# Binder mutations at the surface of a bacterial oxidoreductase

The target is a bacterial SDR family NAD(P)-dependent oxidoreductase.

Target sequence: MLINNAGITGARGSIHKVDIAEARKLLDVNFFGVWHGCAVFSARMIEQGTQAAIYNLGSENSLFVAVPKSVAYVASKHAVFGLSESLRNDLPDFIHVGTIFPGYVDTPLTAQAEGGMNADDFAEIVKRQVKNGETYNSLP

Starting binder sequence: MEVGEEGNSVYLRDEDGVEIAVNKGSPDPSQEDITLKVFEAFAEVYDIDEKDVELLKEAIRRFFRQ

In silico complex, binder last:
């Protein structure tokens, strides 16, 4: 099983004021970091040929805009969801691909911004979603 | 099981292949705690042997301290 727990914040501000180099670095981590993990380990899973799973840690910002002035971050999380859905279509059926939205049930104030959800609460939500098979749905 | 590293991922493997891998995407030290806690959540759901859990947790800690 592969767990893609990649994510940084940054590149905050109005789109015309954000340093594009900072925005590119954020995408390299949040999106291409996940891409690289999927590429490497999906190749190994295909060679192994046994039941496998890929879990991508998304965010409420994969489906909504939950933080203001964070265009690169929000775009990166939407891109991770798009990557996950494409892999679900393309990979062999024995490789499960799931996206987890840990902050989706909680208010935007509990997002990974300053004063956001602590690691224990985040992990507990992840555990519940994995245990319940809710790996690519927004929670009610 | 044995610990391996690939890019920004650490993994456990045996003779049958890779059993579990954790990709942190970045060596940012601020991500260590959440990465460990997320891994622990998956380890609990999948009933991963505690010896193997501790091996991979130590590998995660070392990866963030490089």

All structures here are modeled, and every binding effect is a prediction rather than a measurement.

## Variant 1

With D16->E, Q31->R and A41->N, computed binding goes down sharply from the starting design, which remains the reference. Binder A41, in the first helix, rests against target K127, while binder D16 and Q31 only graze the target. A larger, polar asparagine may fit poorly there, but the variant has no reliable pose and no mutation is isolated.

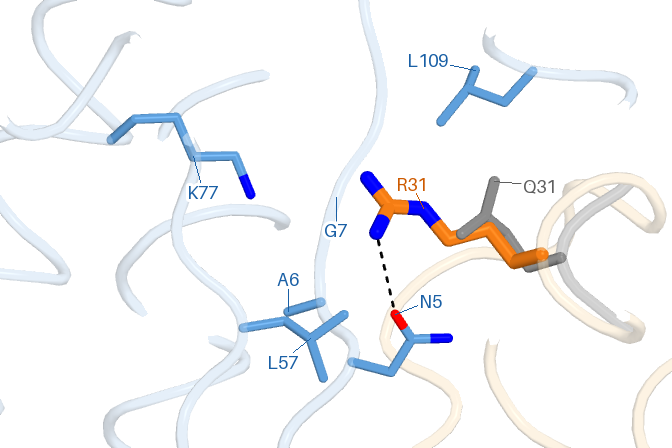
Binder Q31->R near target N5, A6 and G7, with the old side chain gray, the new one orange and target residues blue. The close-ups each come from a single predicted structure, whose polar contacts are dashed; the text goes by what most predictions agree on, which may be fewer bonds.

## Variant 2

Combining E6->V, S9->V, Y11->W and Q31->R makes computed binding go up, and this variant becomes the reference. Binder position 6 gives up a salt bridge to target R44, but V6, V9 and W11, on the first two strands, now all lie against target F41. Nonpolar cover for that ring plausibly helps. Binder R31 also hydrogen-bonds to the backbone of target N5 and G7, while binder T35 loses its bond to N5, so the credit cannot be divided.

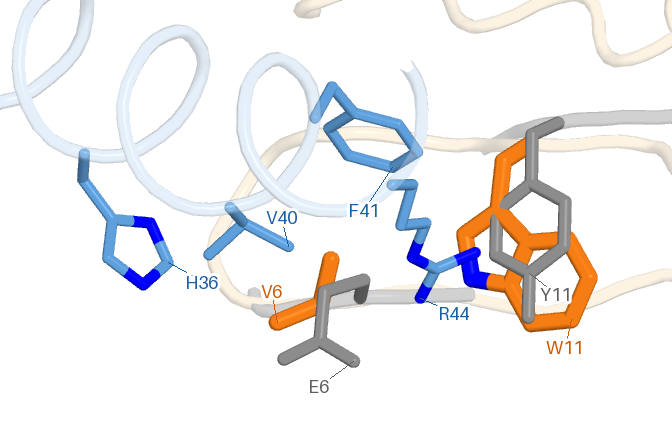
Binder E6->V and Y11->W beside target H36, V40, F41 and R44.

## Variant 3

After A21->L and R31->N, computed binding falls far below the reference. Binder A21, on the third strand, pairs its backbone with target M1 and I3 and fits its methyl group against target L2 and F41. Leucine may crowd this pairing, although the variant cannot be placed with confidence and position 31 changes too.

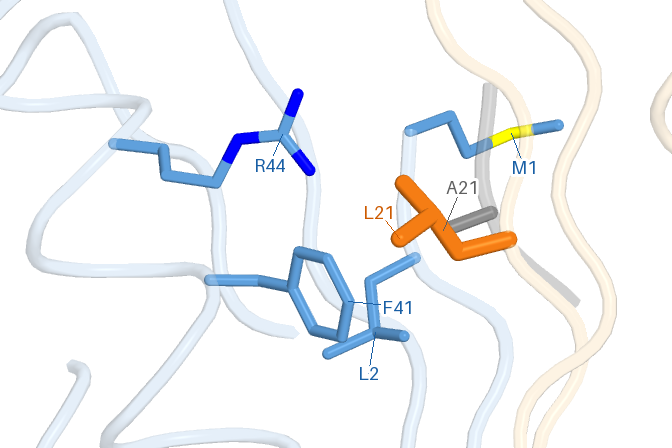
Binder A21->L among target M1, L2, F41 and R44.

## Variant 4

The mutations E19->L, A21->M, I34->Y and A41->V send computed binding steeply down. Leucine cannot keep the salt bridge from binder E19 to target R44, and the other three mutations enlarge side chains already in contact with the target. Lost charge pairing and crowding are both plausible, but no dependable pose distinguishes them.

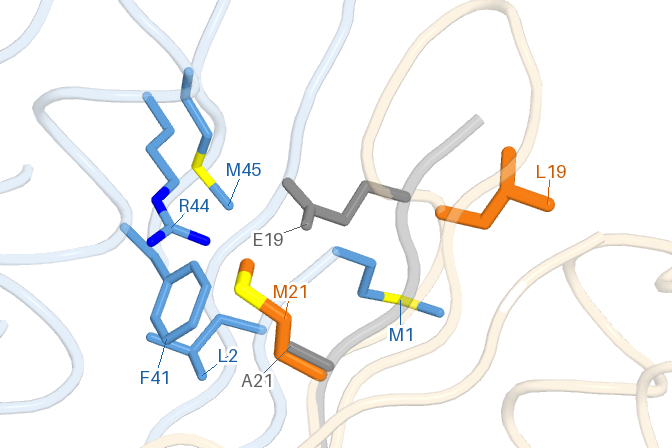
Binder A21->M and E19->L near target M1, L2, F41 and R44.

## Variant 5

Pairing K24->Y with E44->R lowers computed binding greatly. In the reference, binder K24 only brushes target N5, whereas binder E44 forms a salt bridge with target K127. Arginine would put two positive charges together, a likely cost, though the new contacts are uncertain.

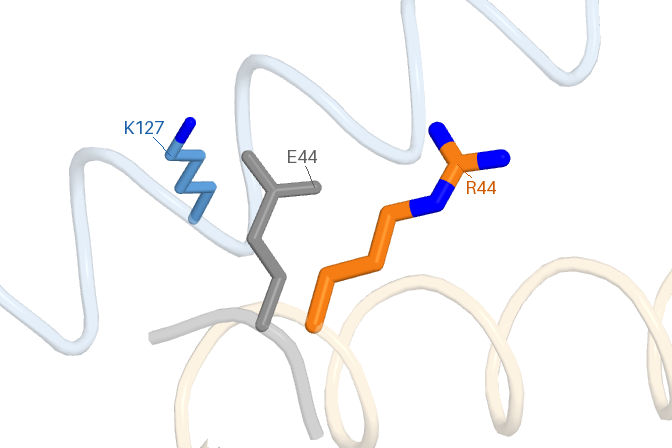
Binder E44->R beside target K127.

## Variant 6

For A21->K, N23->F, K37->E and V45->L, computed binding goes down by a wide margin. Binder N23 hydrogen-bonds to target N4 and the backbone of target G33, which a phenyl ring cannot do. Binder K37 loses the positive charge that pairs with target D120, and position 21 gains a long, charged chain. Any of these could explain why no convincing pose emerges.

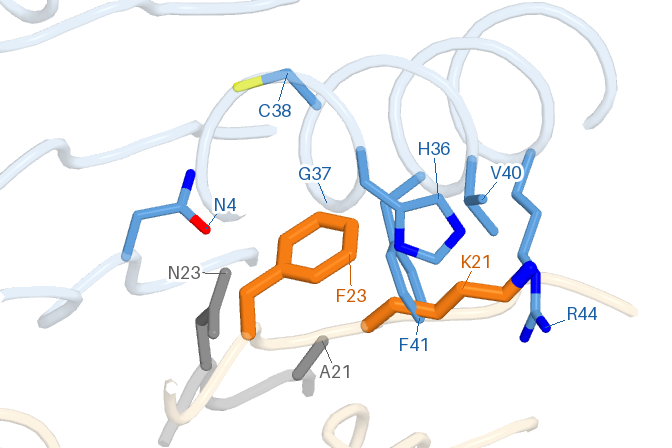
Binder N23->F and A21->K, laid onto the reference pose, near target N4, G37 and F41.

## Variant 7

Together, D33->L, K37->R, F42->W and V45->S bring a large drop in computed binding. Binder F42 sits among target M1, I3, Y55, I100, V126 and V130, but tryptophan keeps only M1 and Y55. Binder S45 scarcely reaches target V130 and K131, and binder R37, though still positive, loses the salt bridge to target D120. The helix appears less well seated, despite new contacts at binder positions 31, 35 and 38.

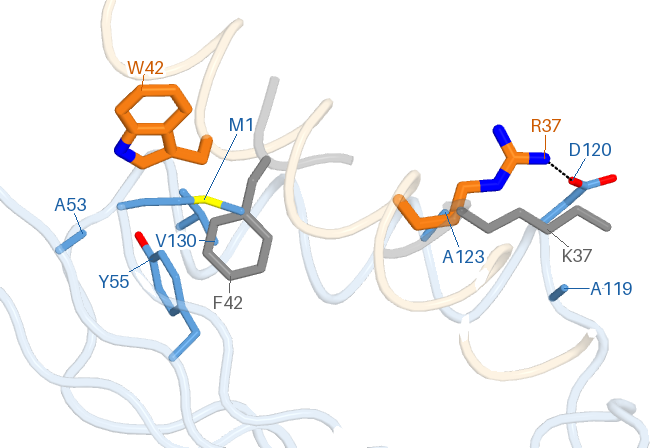
Binder F42->W and K37->R with target M1, Y55, D120 and A123.

## Variant 8

When G7->Y, N23->I and F42->I are introduced, computed binding goes down heavily. Isoleucine at binder position 23 lacks the amide that suits target N4, and at 42 it may underfill the hydrophobic pocket. Replacing the binder's loop glycine could also strain its backbone. Without a trustworthy pose, these remain inferences.

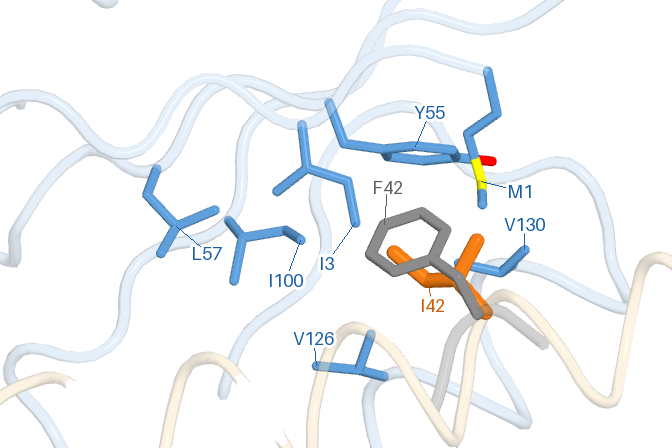
Binder F42->I among target I3, Y55, I100, V126 and V130.

## Variant 9

The set R13->G, I20->E and F39->Y leaves computed binding far lower. In the reference, binder R13 has no persistent target contact, and binder I20 and F39 only skim target M1 and I3, respectively. These contacts do not explain the loss, and the variant's placement is uncertain. The binder's own fold may be disturbed.

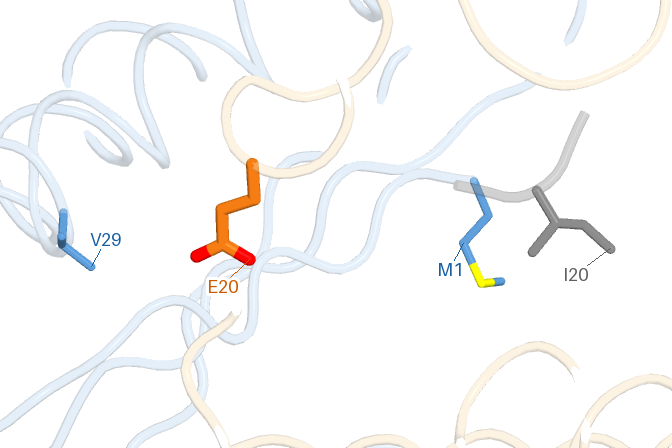
Binder I20->E, superimposed on the reference pose, with target M1 and V29.

## Variant 10

With E19->D, R31->E, V45->I and Y46->W, computed binding declines steeply. Binder D19 preserves the glutamate's contacts, and I45 still meets target V130. Binder W46, however, loses the tyrosine's hydrogen bond to target Y55 and its contact with V130, while binder E31 no longer engages the target. Binder V38 and A41 also lose packing, suggesting a poorer fit along the helix.

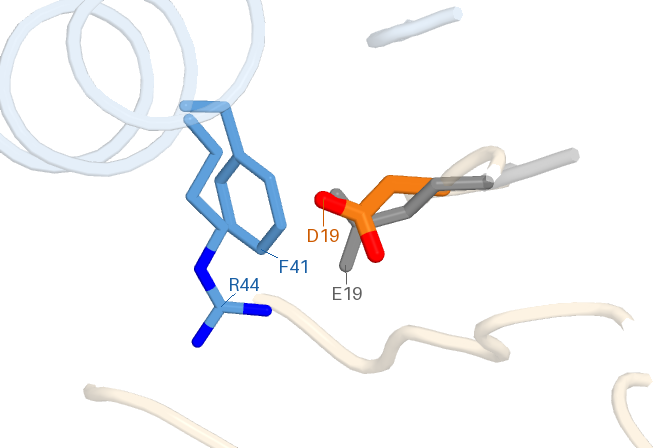
Binder E19->D beside target F41 and R44.

## Variant 11

Introducing R31->K and E44->R takes computed binding far down. No reliable pose shows whether lysine retains the bonds from binder R31 to the target backbone. The charge reversal facing target K127 recurs from variant 5, which strengthens suspicion of E44->R without isolating it.

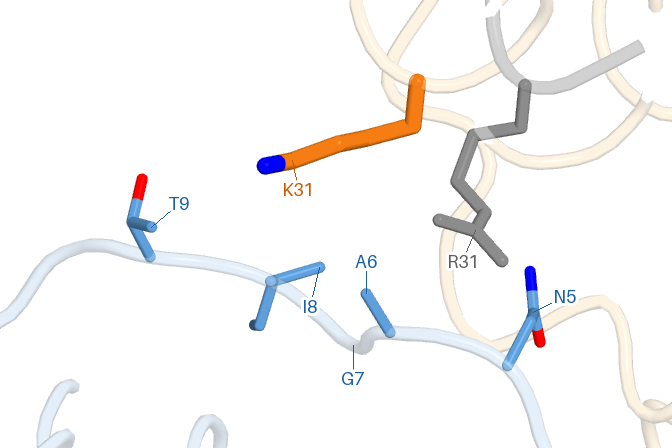
Binder R31->K near target N5, A6, G7, I8 and T9.

## Variant 12

Under I20->M and I34->L, computed binding goes down sharply. Binder M20 grazes target M1 as isoleucine does, binder L34 keeps target A119 and F122, and binder T35 regains its hydrogen bond to target N5. The contacts do not account for this result.

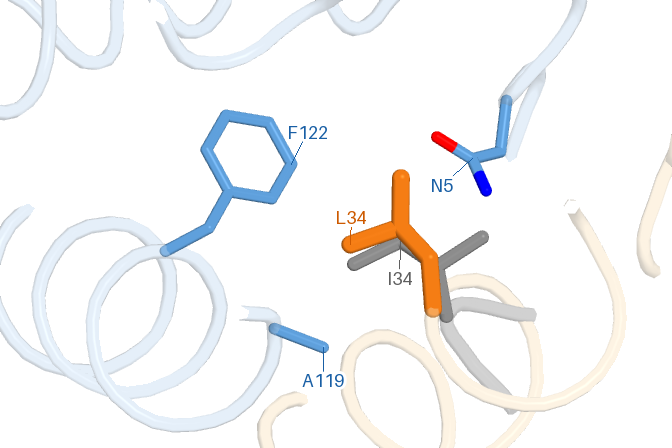
Binder I34->L with target N5, A119 and F122.

## Variant 13

The pair A41->I and E44->V produces a large fall in computed binding. Both original binder residues lean on target K127. Valine removes the charge needed for the salt bridge, and isoleucine adds branched bulk one helical turn away. Either could unsettle the helix, but its new position is unresolved.

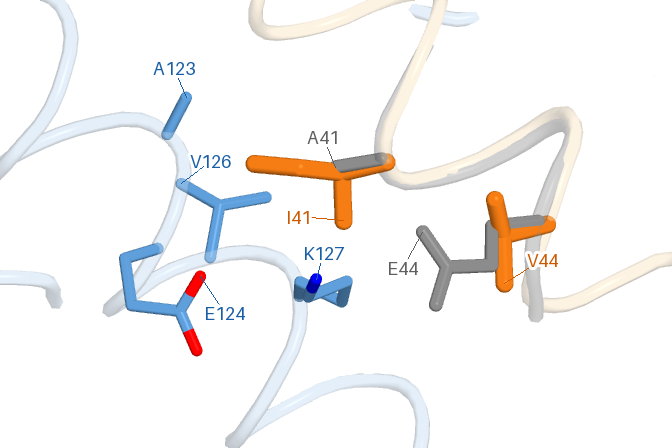
Binder A41->I and E44->V, laid onto the reference pose, near target A123, E124, V126 and K127.

## Variant 14

Following A21->I, G25->A, D33->Y and F42->Y, computed binding is much lower. Binder position 21 again grows beside target L2 and F41, and tyrosine at binder position 42 would bring a hydroxyl into a largely nonpolar pocket. Binder G25 and D33 make only glancing contact beforehand. With no credible pose, the cause remains open.

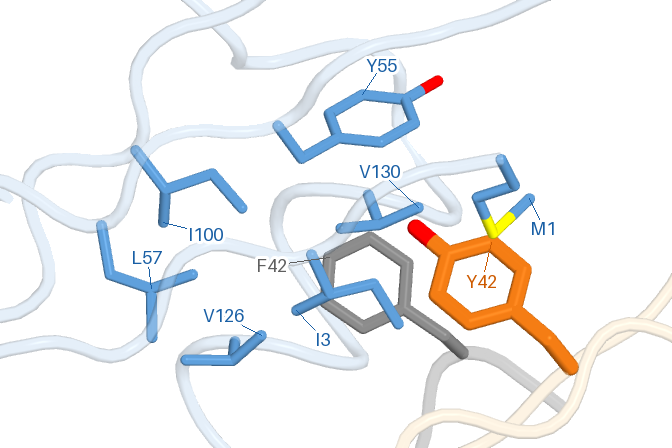
Binder F42->Y, superimposed on the reference pose, among target I3, Y55, L57, I100 and V126.

## Variant 15

Combining A21->L with K24->Q drives computed binding far down, so variant 2 is still the reference. The new contacts cannot be assigned, but binder K24 has little to lose at target N5, whereas binder A21 lies within the strand pairing. As in variant 3, leucine may be too large to let the backbones meet.

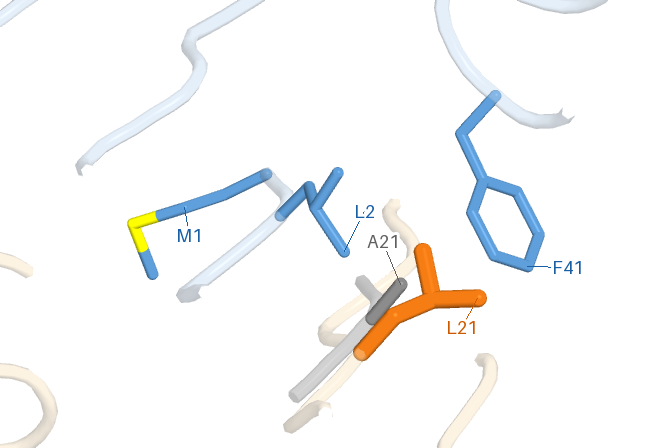
Binder A21->L beside target M1, L2 and F41.

## Variant 16

With K24->A and P27->N, computed binding goes up, and both mutations enter the reference. Binder A24 lightly touches target A6 as well as N5, binder position 27 has no lasting contact before or after, and binder V38 loses contact with target L57. The contacts leave the gain unexplained, though replacing proline may let the loop settle differently.

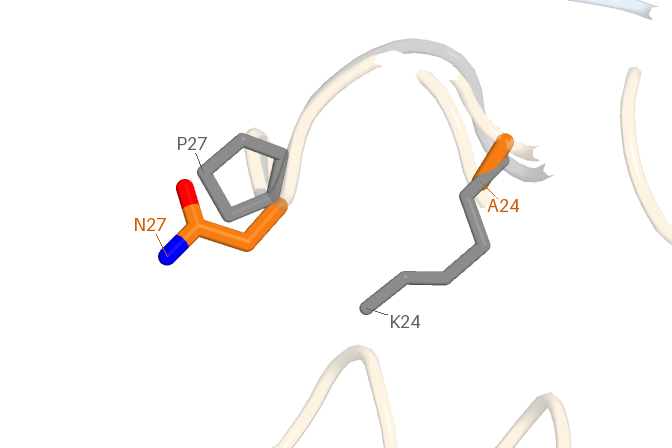
Binder K24->A and P27->N, with no target residue close enough to draw.

## Variant 17

The mutations V18->E and I34->L leave computed binding essentially unchanged, and the reference stays as it is. Binder E18 gains only a faint contact with target Q48, and binder Y46 loses target V130. Binder L34 covers target A119 and F122 as isoleucine does, suggesting that leucine is tolerated in this background.

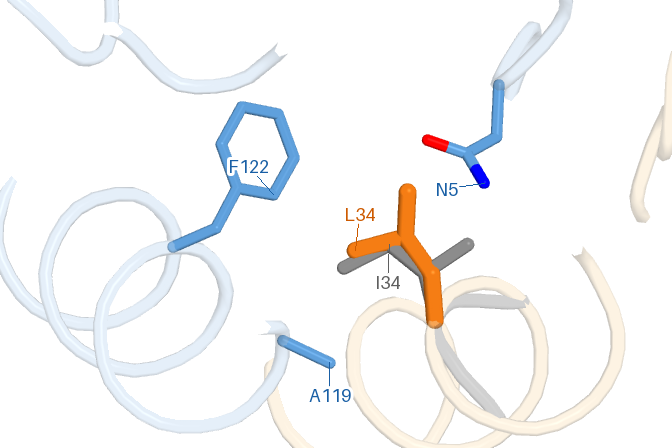
Binder I34->L near target N5, A119 and F122.

## Variant 18

After R31->Q, I34->L and D52->K, computed binding rises, and the variant becomes the reference. Restoring binder Q31 gives up the hydrogen bonds to the backbone of target N5 and G7, so these appear dispensable. Binder T35 regains its bond to N5, while binder E19 loses contact with target F41. Binder L34 keeps the same partners, and position 52, in the second helix, has no stable target contact. No single mutation can be credited.

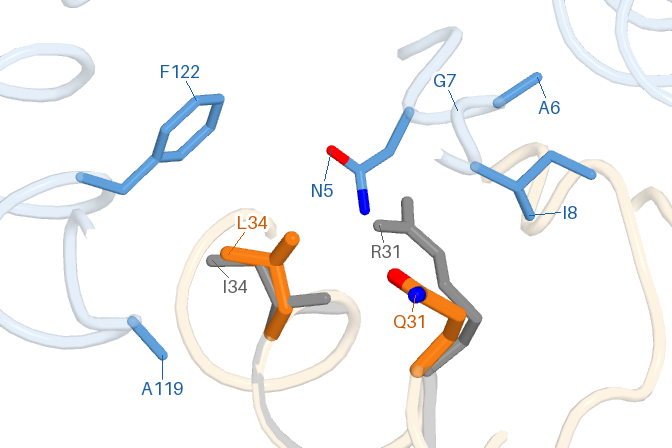
Binder I34->L and R31->Q with target N5, G7, A119 and F122.

## The final design and what the target favors

Variant 18 is the best design overall, with computed binding far above the start. It carries E6->V, S9->V, Y11->W, K24->A, P27->N, I34->L and D52->K.

Final binder sequence: MEVGEVGNVVWLRDEDGVEIAVNAGSNDPSQEDLTLKVFEAFAEVYDIDEKKVELLKEAIRRFFRQ

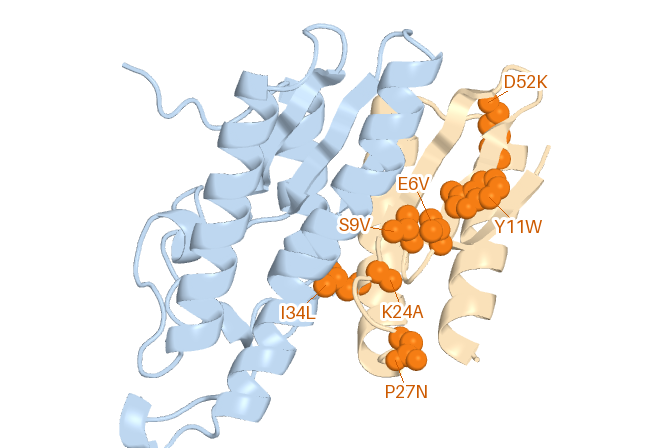
The final complex, with the target pale blue, the binder pale orange and side chains that differ from the start as orange spheres.

The predictions favor a binder that engages this target with both its sheet and its first helix. Because every variant combines mutations, preferences at single positions are inferences.

On the sheet, binder E19, A21 and N23 pair their backbones with the target's first residues. The favored pattern is an acid at 19 facing target R44, alanine at 21, and a hydrogen-bonding amide at 23 beside target N4 and G33. Nonpolar binder V6, V9 and W11 cover target F41.

On the helix, the predictions favor aliphatic residues at binder positions 34 and 38 against target F122, a small A41, and V45 against target V130. Binder F42 fills the pocket lined by target I3, Y55, V126 and V130, while binder T35 and Y46 hydrogen-bond to target N5 and Y55, respectively. Two salt bridges flank this surface, binder K37 to target D120 and binder E44 to target K127.

The changes to avoid are those that accompany large predicted losses: enlarging binder A21 or A41, making N23 hydrophobic, replacing F42 or Y46 even with another aromatic residue, and removing or reversing the charges that complement the target.